# Redesigning a two-helix minibinder against an endolysin

## What is the target?

The target is an endolysin, one of the enzymes that phages use to break down bacterial cell walls. The sequence shown may be only one domain of it.

Target sequence: MNPSIVKRCLVGAVLAIAATLPGFQQLHTSVEGLKLIADYEGCRLQPYQCDAGVWTDGIGNTSGVVPGKTITERQAAGNFITNVLRVETALARCVLVNVPQYVYDALVSLAFNVGTGNACSSTMVKFINQKRWRDACYQLPRWVYVKGIFNQGLDNRRGRELAWCLKGA

## Where does the binder sit?

The site is mostly helical and largely nonpolar. Target V11, A13, L15, A16, A19 and T20 offer small or greasy surfaces, with F24, Q25, V31, E32 and K35 beyond them. Target R8, L10, E73 and R74 add charge and another nonpolar contact near the binder's first residues.

The binder has 64 residues: a short opening loop, helix 1, a linker and helix 2.

Starting binder: QRLTFEDFEEALREFLEAAAEQVRERSRDDDDDGEAARRFIEKIMIAFGFFLEELEEFLREQQQ

Every structure and binding effect described here is computed, not measured in a laboratory. Each trial modifies the incumbent, the best design so far, which at first is the starting binder.

## Trial 1

What happens with D7->E in helix 1 and K43->R in helix 2? Both edits preserve charge while changing side-chain size.

Result: Predicted binding is greatly reduced, and the incumbent stays. Binder D7 had no steady target contact, whereas K43 lay against target F24 and V31. The model finds no dependable placement for the variant, so neither replacement can be assigned contacts. Arginine's bulkier head may suit the K43 spot poorly, but the trial doesn't separate the two edits.

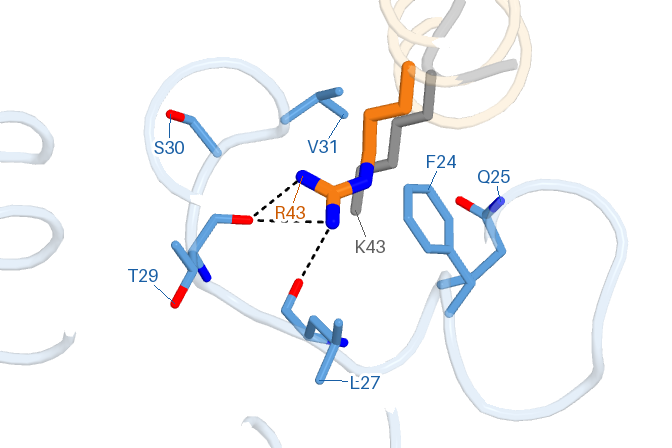
Close-up of K43->R near target F24, Q25 and V31, with the old side chain gray, the new one orange and the target's residues blue. Only one of the repeated predictions is pictured each time, with dashes for its possible hydrogen bonds; only those that persist from model to model count as bonds in the text.

## Trial 2

Can the binder take L3->I in its opening loop together with K43->R and E54->Q in helix 2?

Result: Predicted binding is reduced; the incumbent is retained. Before the edits, binder L3 touched target L10, K43 covered F24 and V31, and the E54 side chain hydrogen-bonded to the backbone of target V11, G12 and A13. With the edits, the modelled complex is too uncertain to show what replaces these contacts. The loss belongs to the trio, not to any one member.

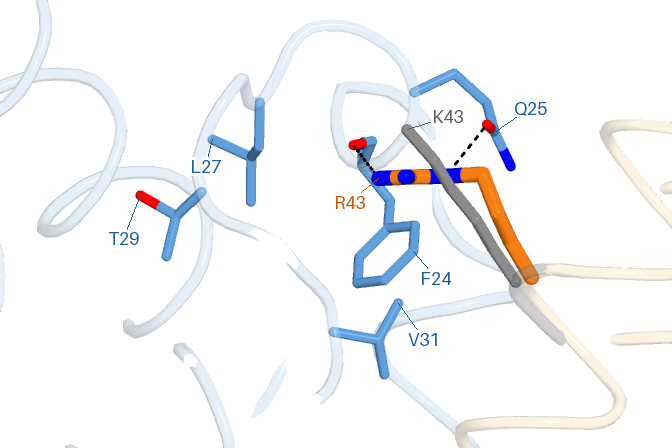
Close-up of K43->R, with target F24, Q25 and V31 among the residues drawn.

## Trial 3

How does the interface respond to E10->A and F15->M in helix 1, plus A47->L in helix 2?

Result: Predicted binding is essentially unchanged, so the incumbent stays. Binder E10 sat near the like-charged target E73, and A10 has no steady contact. F15 touched target A16, I17 and T20; M15 meets A13 and A16 instead. L47 keeps A47's contacts with L15 and A16 and reaches V31, while K43 loses its contact with F24. These gains and losses may roughly cancel.

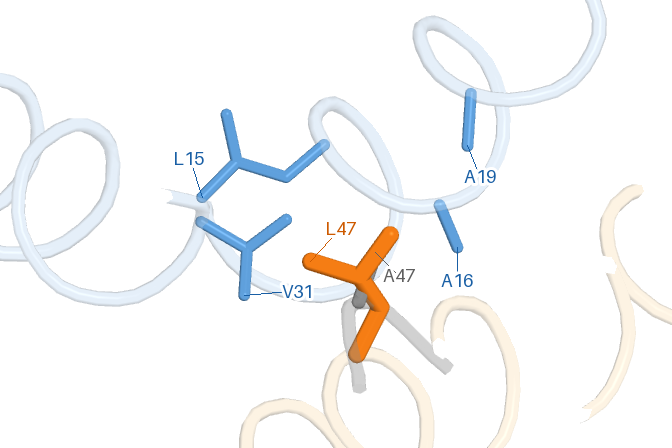
Close-up of A47->L beside target L15, A16, A19 and V31.

## Trial 4

What do A11->E and A18->S in helix 1 do alongside F51->Y in helix 2?

Result: Predicted binding is greatly reduced, leaving the incumbent in place. Binder A11 had only light contact with target L10, A13, I17 and E73, A18 grazed T20 and R74, and F51 rested on A13. No trustworthy pose emerges for the variant. E11 would bring negative charge to a region that includes E73, a plausible source of trouble, though the other two edits could also contribute.

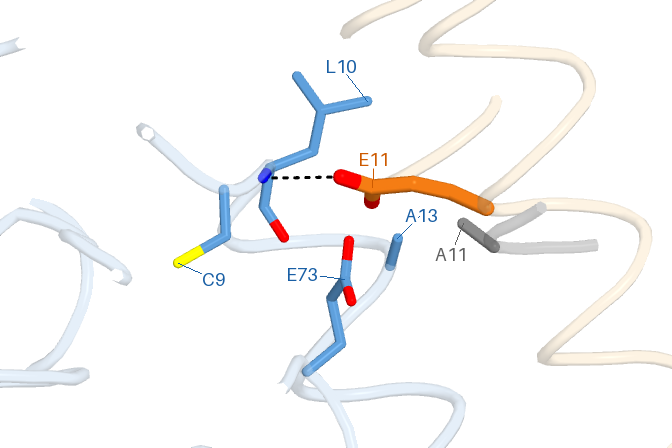
Close-up of A11->E with target C9, L10, A13 and E73.

## Trial 5

Can three helix 2 phenylalanines be exchanged at once, through F40->Y, F50->L and F51->I?

Result: Predicted binding falls sharply, and the incumbent remains. Binder F40 contacted target Q25, F50 covered V31, E32 and K35, and F51 sat on A13. The model can't place the altered binder reliably. Leucine and isoleucine are nonpolar but lack phenylalanine's flat ring, so lost aromatic surface may matter; the combined edits don't show where.

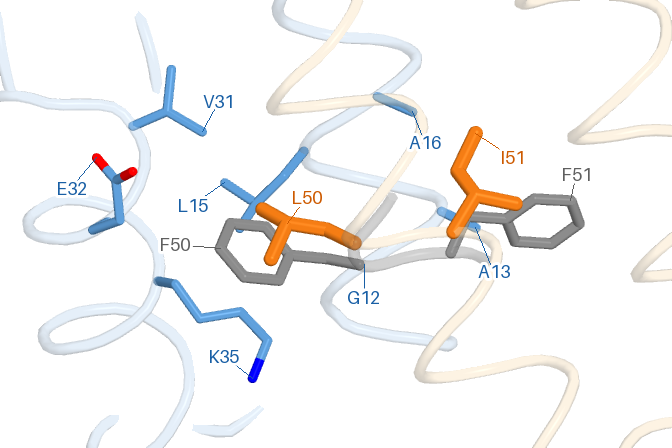
Close-up of F50->L and F51->I, with target A13, V31, E32 and K35 among the residues drawn.

## Trial 6

What follows from D7->E in helix 1 and E54->Q in helix 2?

Result: Predicted binding is greatly reduced; the incumbent doesn't change. Binder D7 made no steady contact. E54 touched target L10 and G12, and its side chain hydrogen-bonded to the backbone of V11, G12 and A13. The new complex has no settled arrangement, so its contacts can't explain the drop. Glutamine can still hydrogen-bond, which makes E54->Q alone an uncertain culprit.

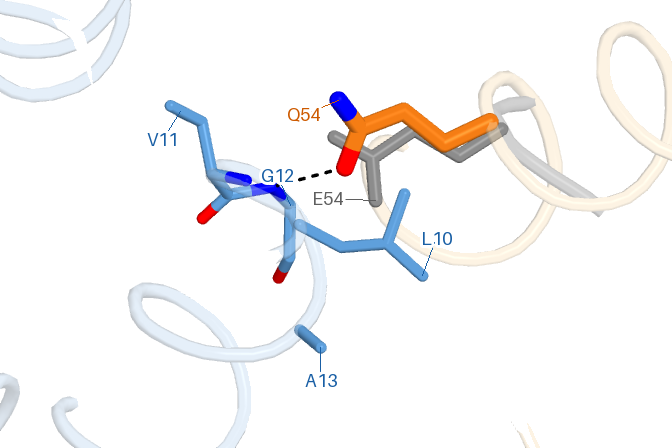
Close-up of E54->Q near target L10, V11, G12 and A13.

## Trial 7

What if E54->Q is combined with Q1->D in the opening loop and L55->Y in helix 2?

Result: Predicted binding is improved, and this variant becomes the incumbent. Binder Q54 keeps contact with target L10 and side-chain hydrogen bonds to the backbone of V11 and G12, giving up the one to A13. D1 lies lightly by V6 and R8, where Q1 grazed P3, S4 and V6. Y55, like L55, has no steady contact. Elsewhere, binder D7 forms a salt bridge with target K7, and the E14 side chain hydrogen-bonds to the backbone of R74 but leaves I17. Added polar contacts may help, but no single edit earns the credit.

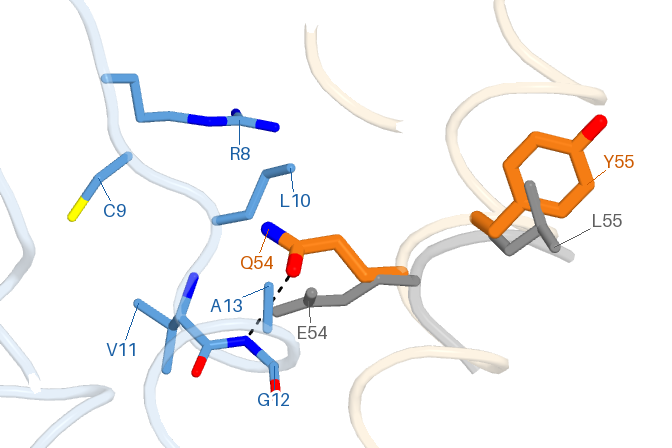
Close-up of E54->Q and L55->Y, with target L10, V11, G12 and A13 among the residues drawn.

## Trial 8

How does helix 2 fare with F40->L, A47->Q and F51->M?

Result: Predicted binding is greatly reduced, so the incumbent is kept. Binder F40 only skimmed target A19 and Q25, but A47 sat against L15 and A16, and F51 against G12 and A13. The model no longer settles on a binding arrangement. Q47 would put a larger, polar side chain beside nonpolar residues, one possible reason among three simultaneous edits.

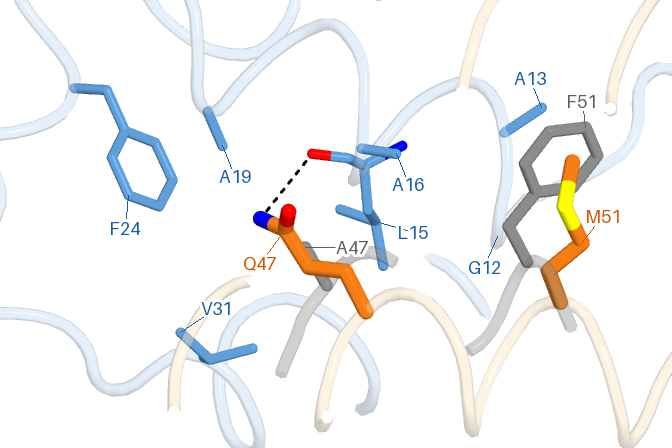
Close-up of A47->Q and F51->M, with target G12, A13, L15 and A16 among the residues drawn.

## Trial 9

Do Q22->F in helix 1 and R39->D plus K43->R in helix 2 work together?

Result: Predicted binding drops greatly, and the incumbent stands. Binder Q22 lightly touched target T20, R39 grazed Q25, and K43 contacted F24 and V31. None of the replacements has a reliable modelled position. R39->D reverses a charge, which may disturb the binder or its approach, but the individual effects remain unresolved.

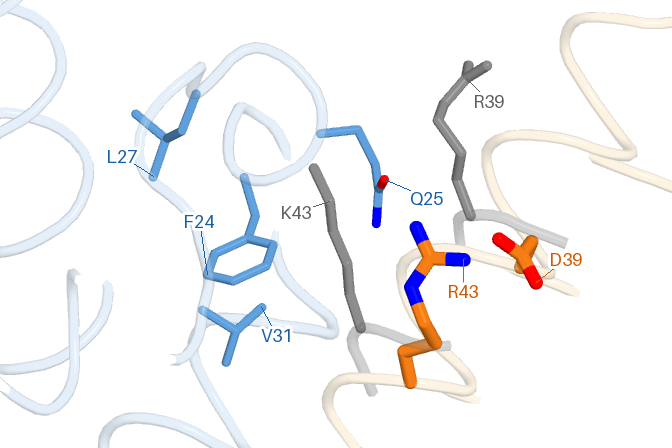
Close-up of K43->R and R39->D laid onto the earlier design's pose, with target F24, Q25, L27 and V31.

## Trial 10

What changes with D1->N in the loop and F8->H and Q22->N in helix 1?

Result: Predicted binding is about the same; the incumbent holds its place. Binder N1 grazes target I5 rather than V6 and R8. H8 still covers L10, as F8 did. N22 turns Q22's light touch on T20 into closer contact, including a side-chain hydrogen bond to T20's backbone. That gain may be offset by the loss of D1's negative charge near R8.

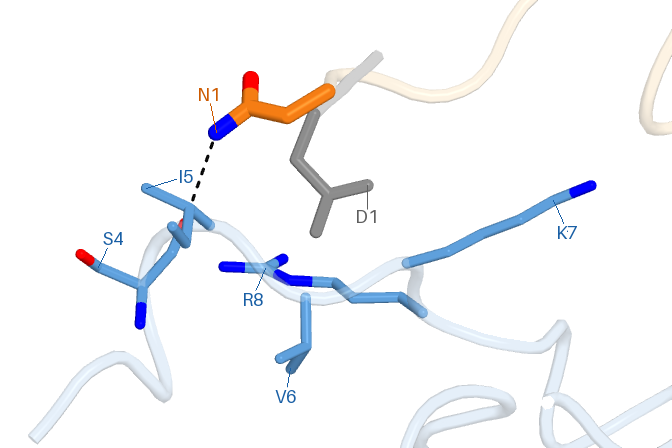
Close-up of D1->N near target S4, I5, V6, K7 and R8.

## Trial 11

Can the binder accommodate L3->I in the loop, A11->G in helix 1 and F48->S in helix 2?

Result: Predicted binding is reduced, and the incumbent stays. Binder I3 still contacts target L10. G11 keeps only faint contact with A13 and I17, losing A11's touches on L10 and E73. S48 still grazes A16, as F48 did, while unedited A47 loses contact with L15. Less nonpolar surface is a reasonable explanation, shared between the smaller side chains at 11 and 48.

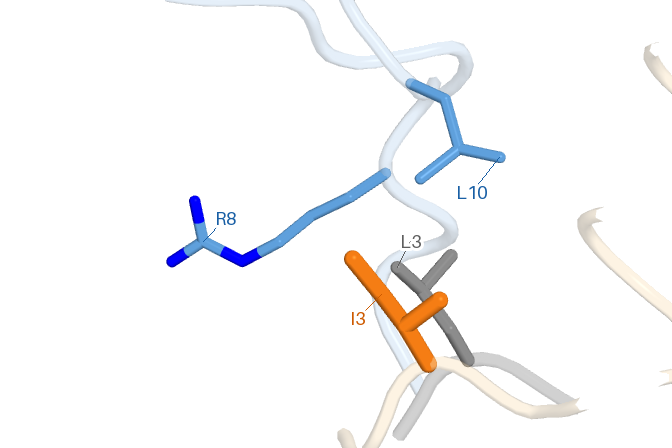
Close-up of L3->I beside target R8 and L10.

## Trial 12

What do L3->E in the loop and R39->I and F40->Y in helix 2 produce?

Result: Predicted binding is greatly reduced; the incumbent is unchanged. Binder L3 had been against target L10, while R39 lightly touched Q25 and F40 grazed A19 and Q25. The variant's placement is too unsure for new contacts to be read. E3 would swap a nonpolar partner of L10 for a charged one, a likely but unisolated handicap.

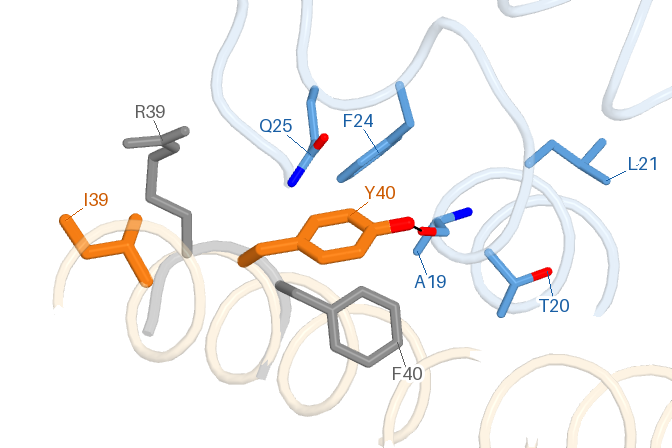
Close-up of F40->Y and R39->I, with target A19, T20, F24 and Q25 among the residues drawn.

## Trial 13

How does L3->I in the loop behave with R39->D and K43->R in helix 2?

Result: Predicted binding is greatly reduced, and the incumbent is kept. Binder L3 contacted target L10, R39 grazed Q25, and K43 met F24 and V31. Again, the model gives no stable picture of the edited interface. The charge reversal at 39 may contribute, but the contacts can't apportion the loss.

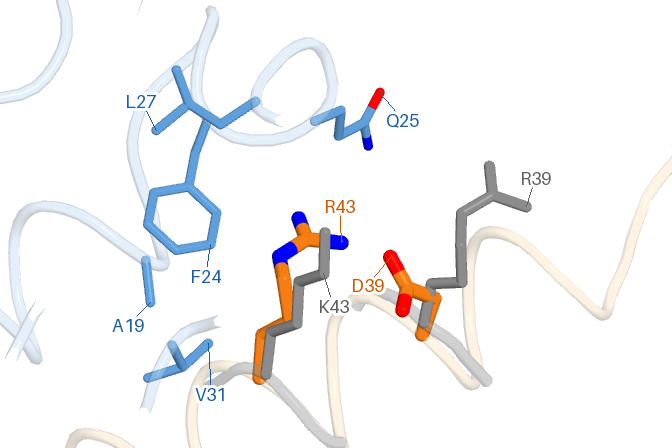
Close-up of K43->R and R39->D, with target F24, Q25 and V31 among the residues drawn.

## Trial 14

What happens when L3->I in the loop is paired with F40->M in helix 2?

Result: Predicted binding is greatly improved, and the pair enters the incumbent. Binder I3 retains L3's contact with target L10 and adds R8. M40 makes firm contact with Q25, where F40 had only skimmed A19 and Q25. Methionine's slender, flexible, nonpolar chain may fit this spot better than a rigid ring, though the two edits share the gain.

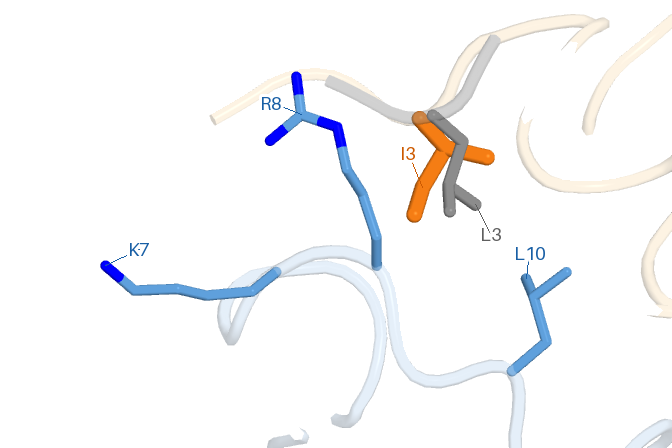
Close-up of L3->I beside target K7, R8 and L10.

## Trial 15

Can I3->Y in the loop join F8->L in helix 1 and F48->Y in helix 2?

Result: Predicted binding is greatly reduced; the incumbent survives. Binder Y3 keeps I3's contacts with target R8 and L10, and adds C9 and a hydrogen bond to E73. However, L8 only brushes L10, which F8 had covered, and Y48 has a weaker hold on A16 than F48. The E14 side chain also loses its hydrogen bond to R74's backbone. These losses may outweigh what tyrosine gains at position 3.

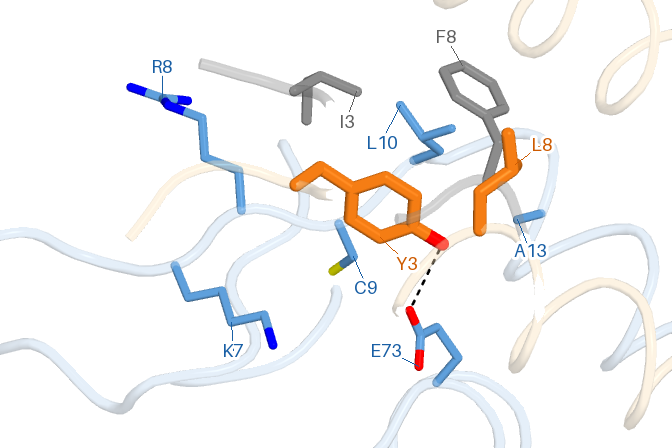
Close-up of I3->Y and F8->L, with target R8, C9, L10 and E73 among the residues drawn.

## Trial 16

What is the effect of E14->Q in helix 1 with M40->V and A47->D in helix 2?

Result: Predicted binding is greatly reduced, so the incumbent remains. Binder E14 sat near like-charged target E73 but also hydrogen-bonded through its side chain to R74's backbone. M40 contacted Q25, and A47 met L15 and A16. No replacement can be placed with confidence. D47 would set a charge against a nonpolar patch, a plausible but unisolated cause.

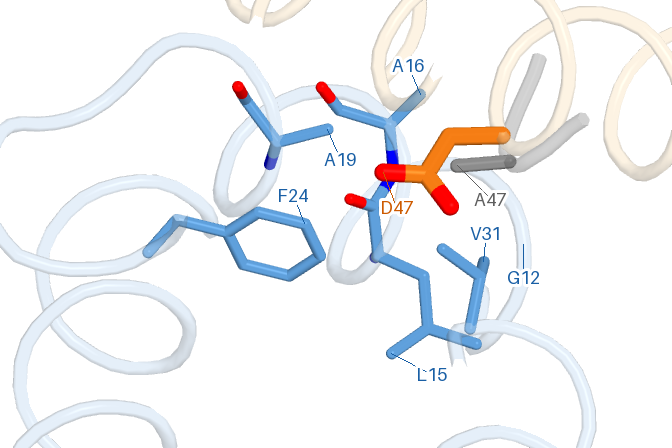
Close-up of A47->D laid onto the earlier design's pose, with target L15, A16, F24 and V31 among the residues drawn.

## Trial 17

How do D7->G, Q22->F and E25->R, all in helix 1, alter the interface?

Result: Predicted binding is improved, and the variant becomes the incumbent. Binder F22 firmly covers target T20, which Q22 only grazed. R25 lies against P22 and its side chain hydrogen-bonds to T20's backbone, whereas E25 had no steady contact. G7 still barely meets L10, as D7 did. Binder R2 gains contacts with R8 and L10, including a backbone-to-backbone hydrogen bond with R8, while I3 leaves L10 and F48 leaves A16. The new contacts at 22 and 25 probably help, but their shares are unknown.

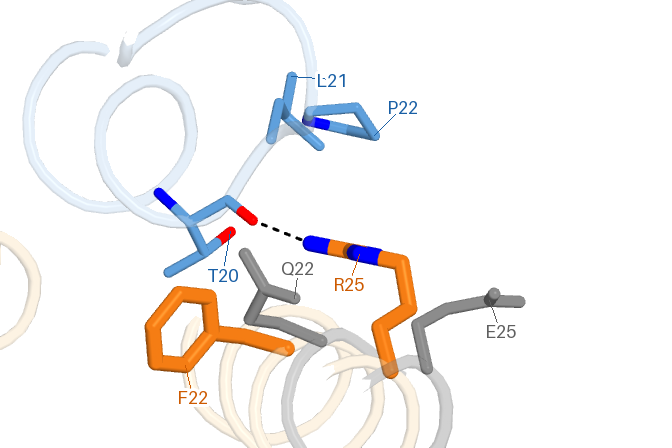
Close-up of E25->R and Q22->F near target T20, L21 and P22.

## Trial 18

What do three charged-residue edits in helix 2, E35->R, R39->D and K43->R, do together?

Result: Predicted binding is greatly reduced, and the incumbent stays. Neither binder E35 nor R39 had a steady target contact; K43 touched target F24 and V31. The model can't settle the edited complex. Two charge reversals could upset the binder itself, but the available contacts don't establish that.

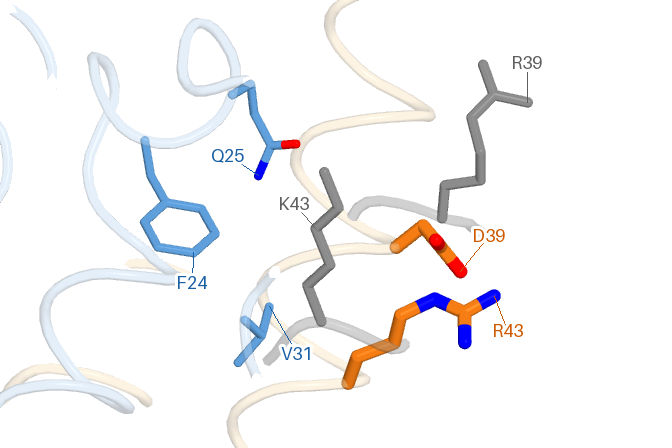
Close-up of K43->R and R39->D laid onto the earlier design's pose, with target F24, Q25 and V31.

## Which design finishes as the incumbent?

The variant from Trial 17 is the overall best, with predicted binding greatly improved over the starting binder. It carries Q1->D, L3->I, D7->G, Q22->F, E25->R, F40->M, E54->Q and L55->Y.

Final binder: DRITFEGFEEALREFLEAAAEFVRRRSRDDDDDGEAARRMIEKIMIAFGFFLEQYEEFLREQQQ

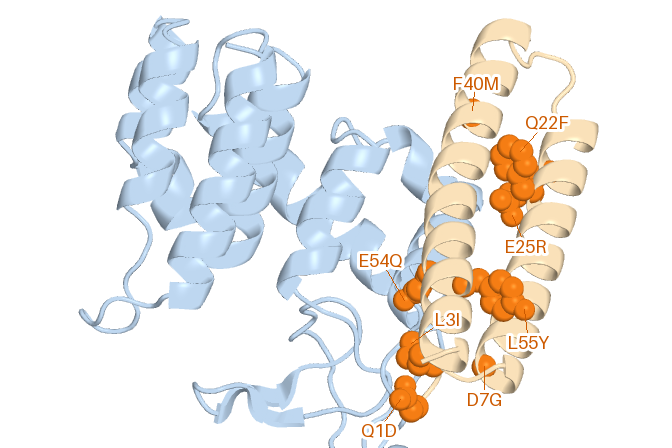
The whole final complex, with the target pale blue, the binder pale orange and the side chains that differ from the start as orange spheres.

## What does this target want from a binder?

The predictions favor a mainly nonpolar helix 2. Binder A47 suits target L15 and A16: leucine appears in a roughly neutral trial, while glutamine and aspartate appear only in failures. Phenylalanine is the safer choice at 50, facing V31, E32 and K35, and at 51, facing G12 and A13. Methionine at 40 accompanies the largest gain; tyrosine, leucine and valine there do not succeed in the combinations tried.

At the other end, F8 covers target L10. Histidine seems tolerable, while leucine loosens that contact. Position 3 accepts leucine or isoleucine, but isoleucine's results depend on its companions. In the final model, D1 forms a salt bridge with target R8, and R2 contacts R8, L10 and E73.

Along helix 1, F15 covers target A16, I17 and T20, with methionine a possible substitute. The final F22 and R25 together serve T20 and P22, although F22 also appears in a failed combination. E14 is worth keeping for its hydrogen bond to R74's backbone, despite nearby E73.

Polar chemistry belongs where it has a partner. Q54 can hydrogen-bond to the backbone of target V11 and G12, but it also appears in losing combinations. Lysine is the cautious choice at 43: every trial with arginine there loses, always with other edits present. Changes to R39 also lose each time, without an isolated cause. Above all, the predictions advise against placing charge on the nonpolar patch at 47, or trading away several established contacts at once.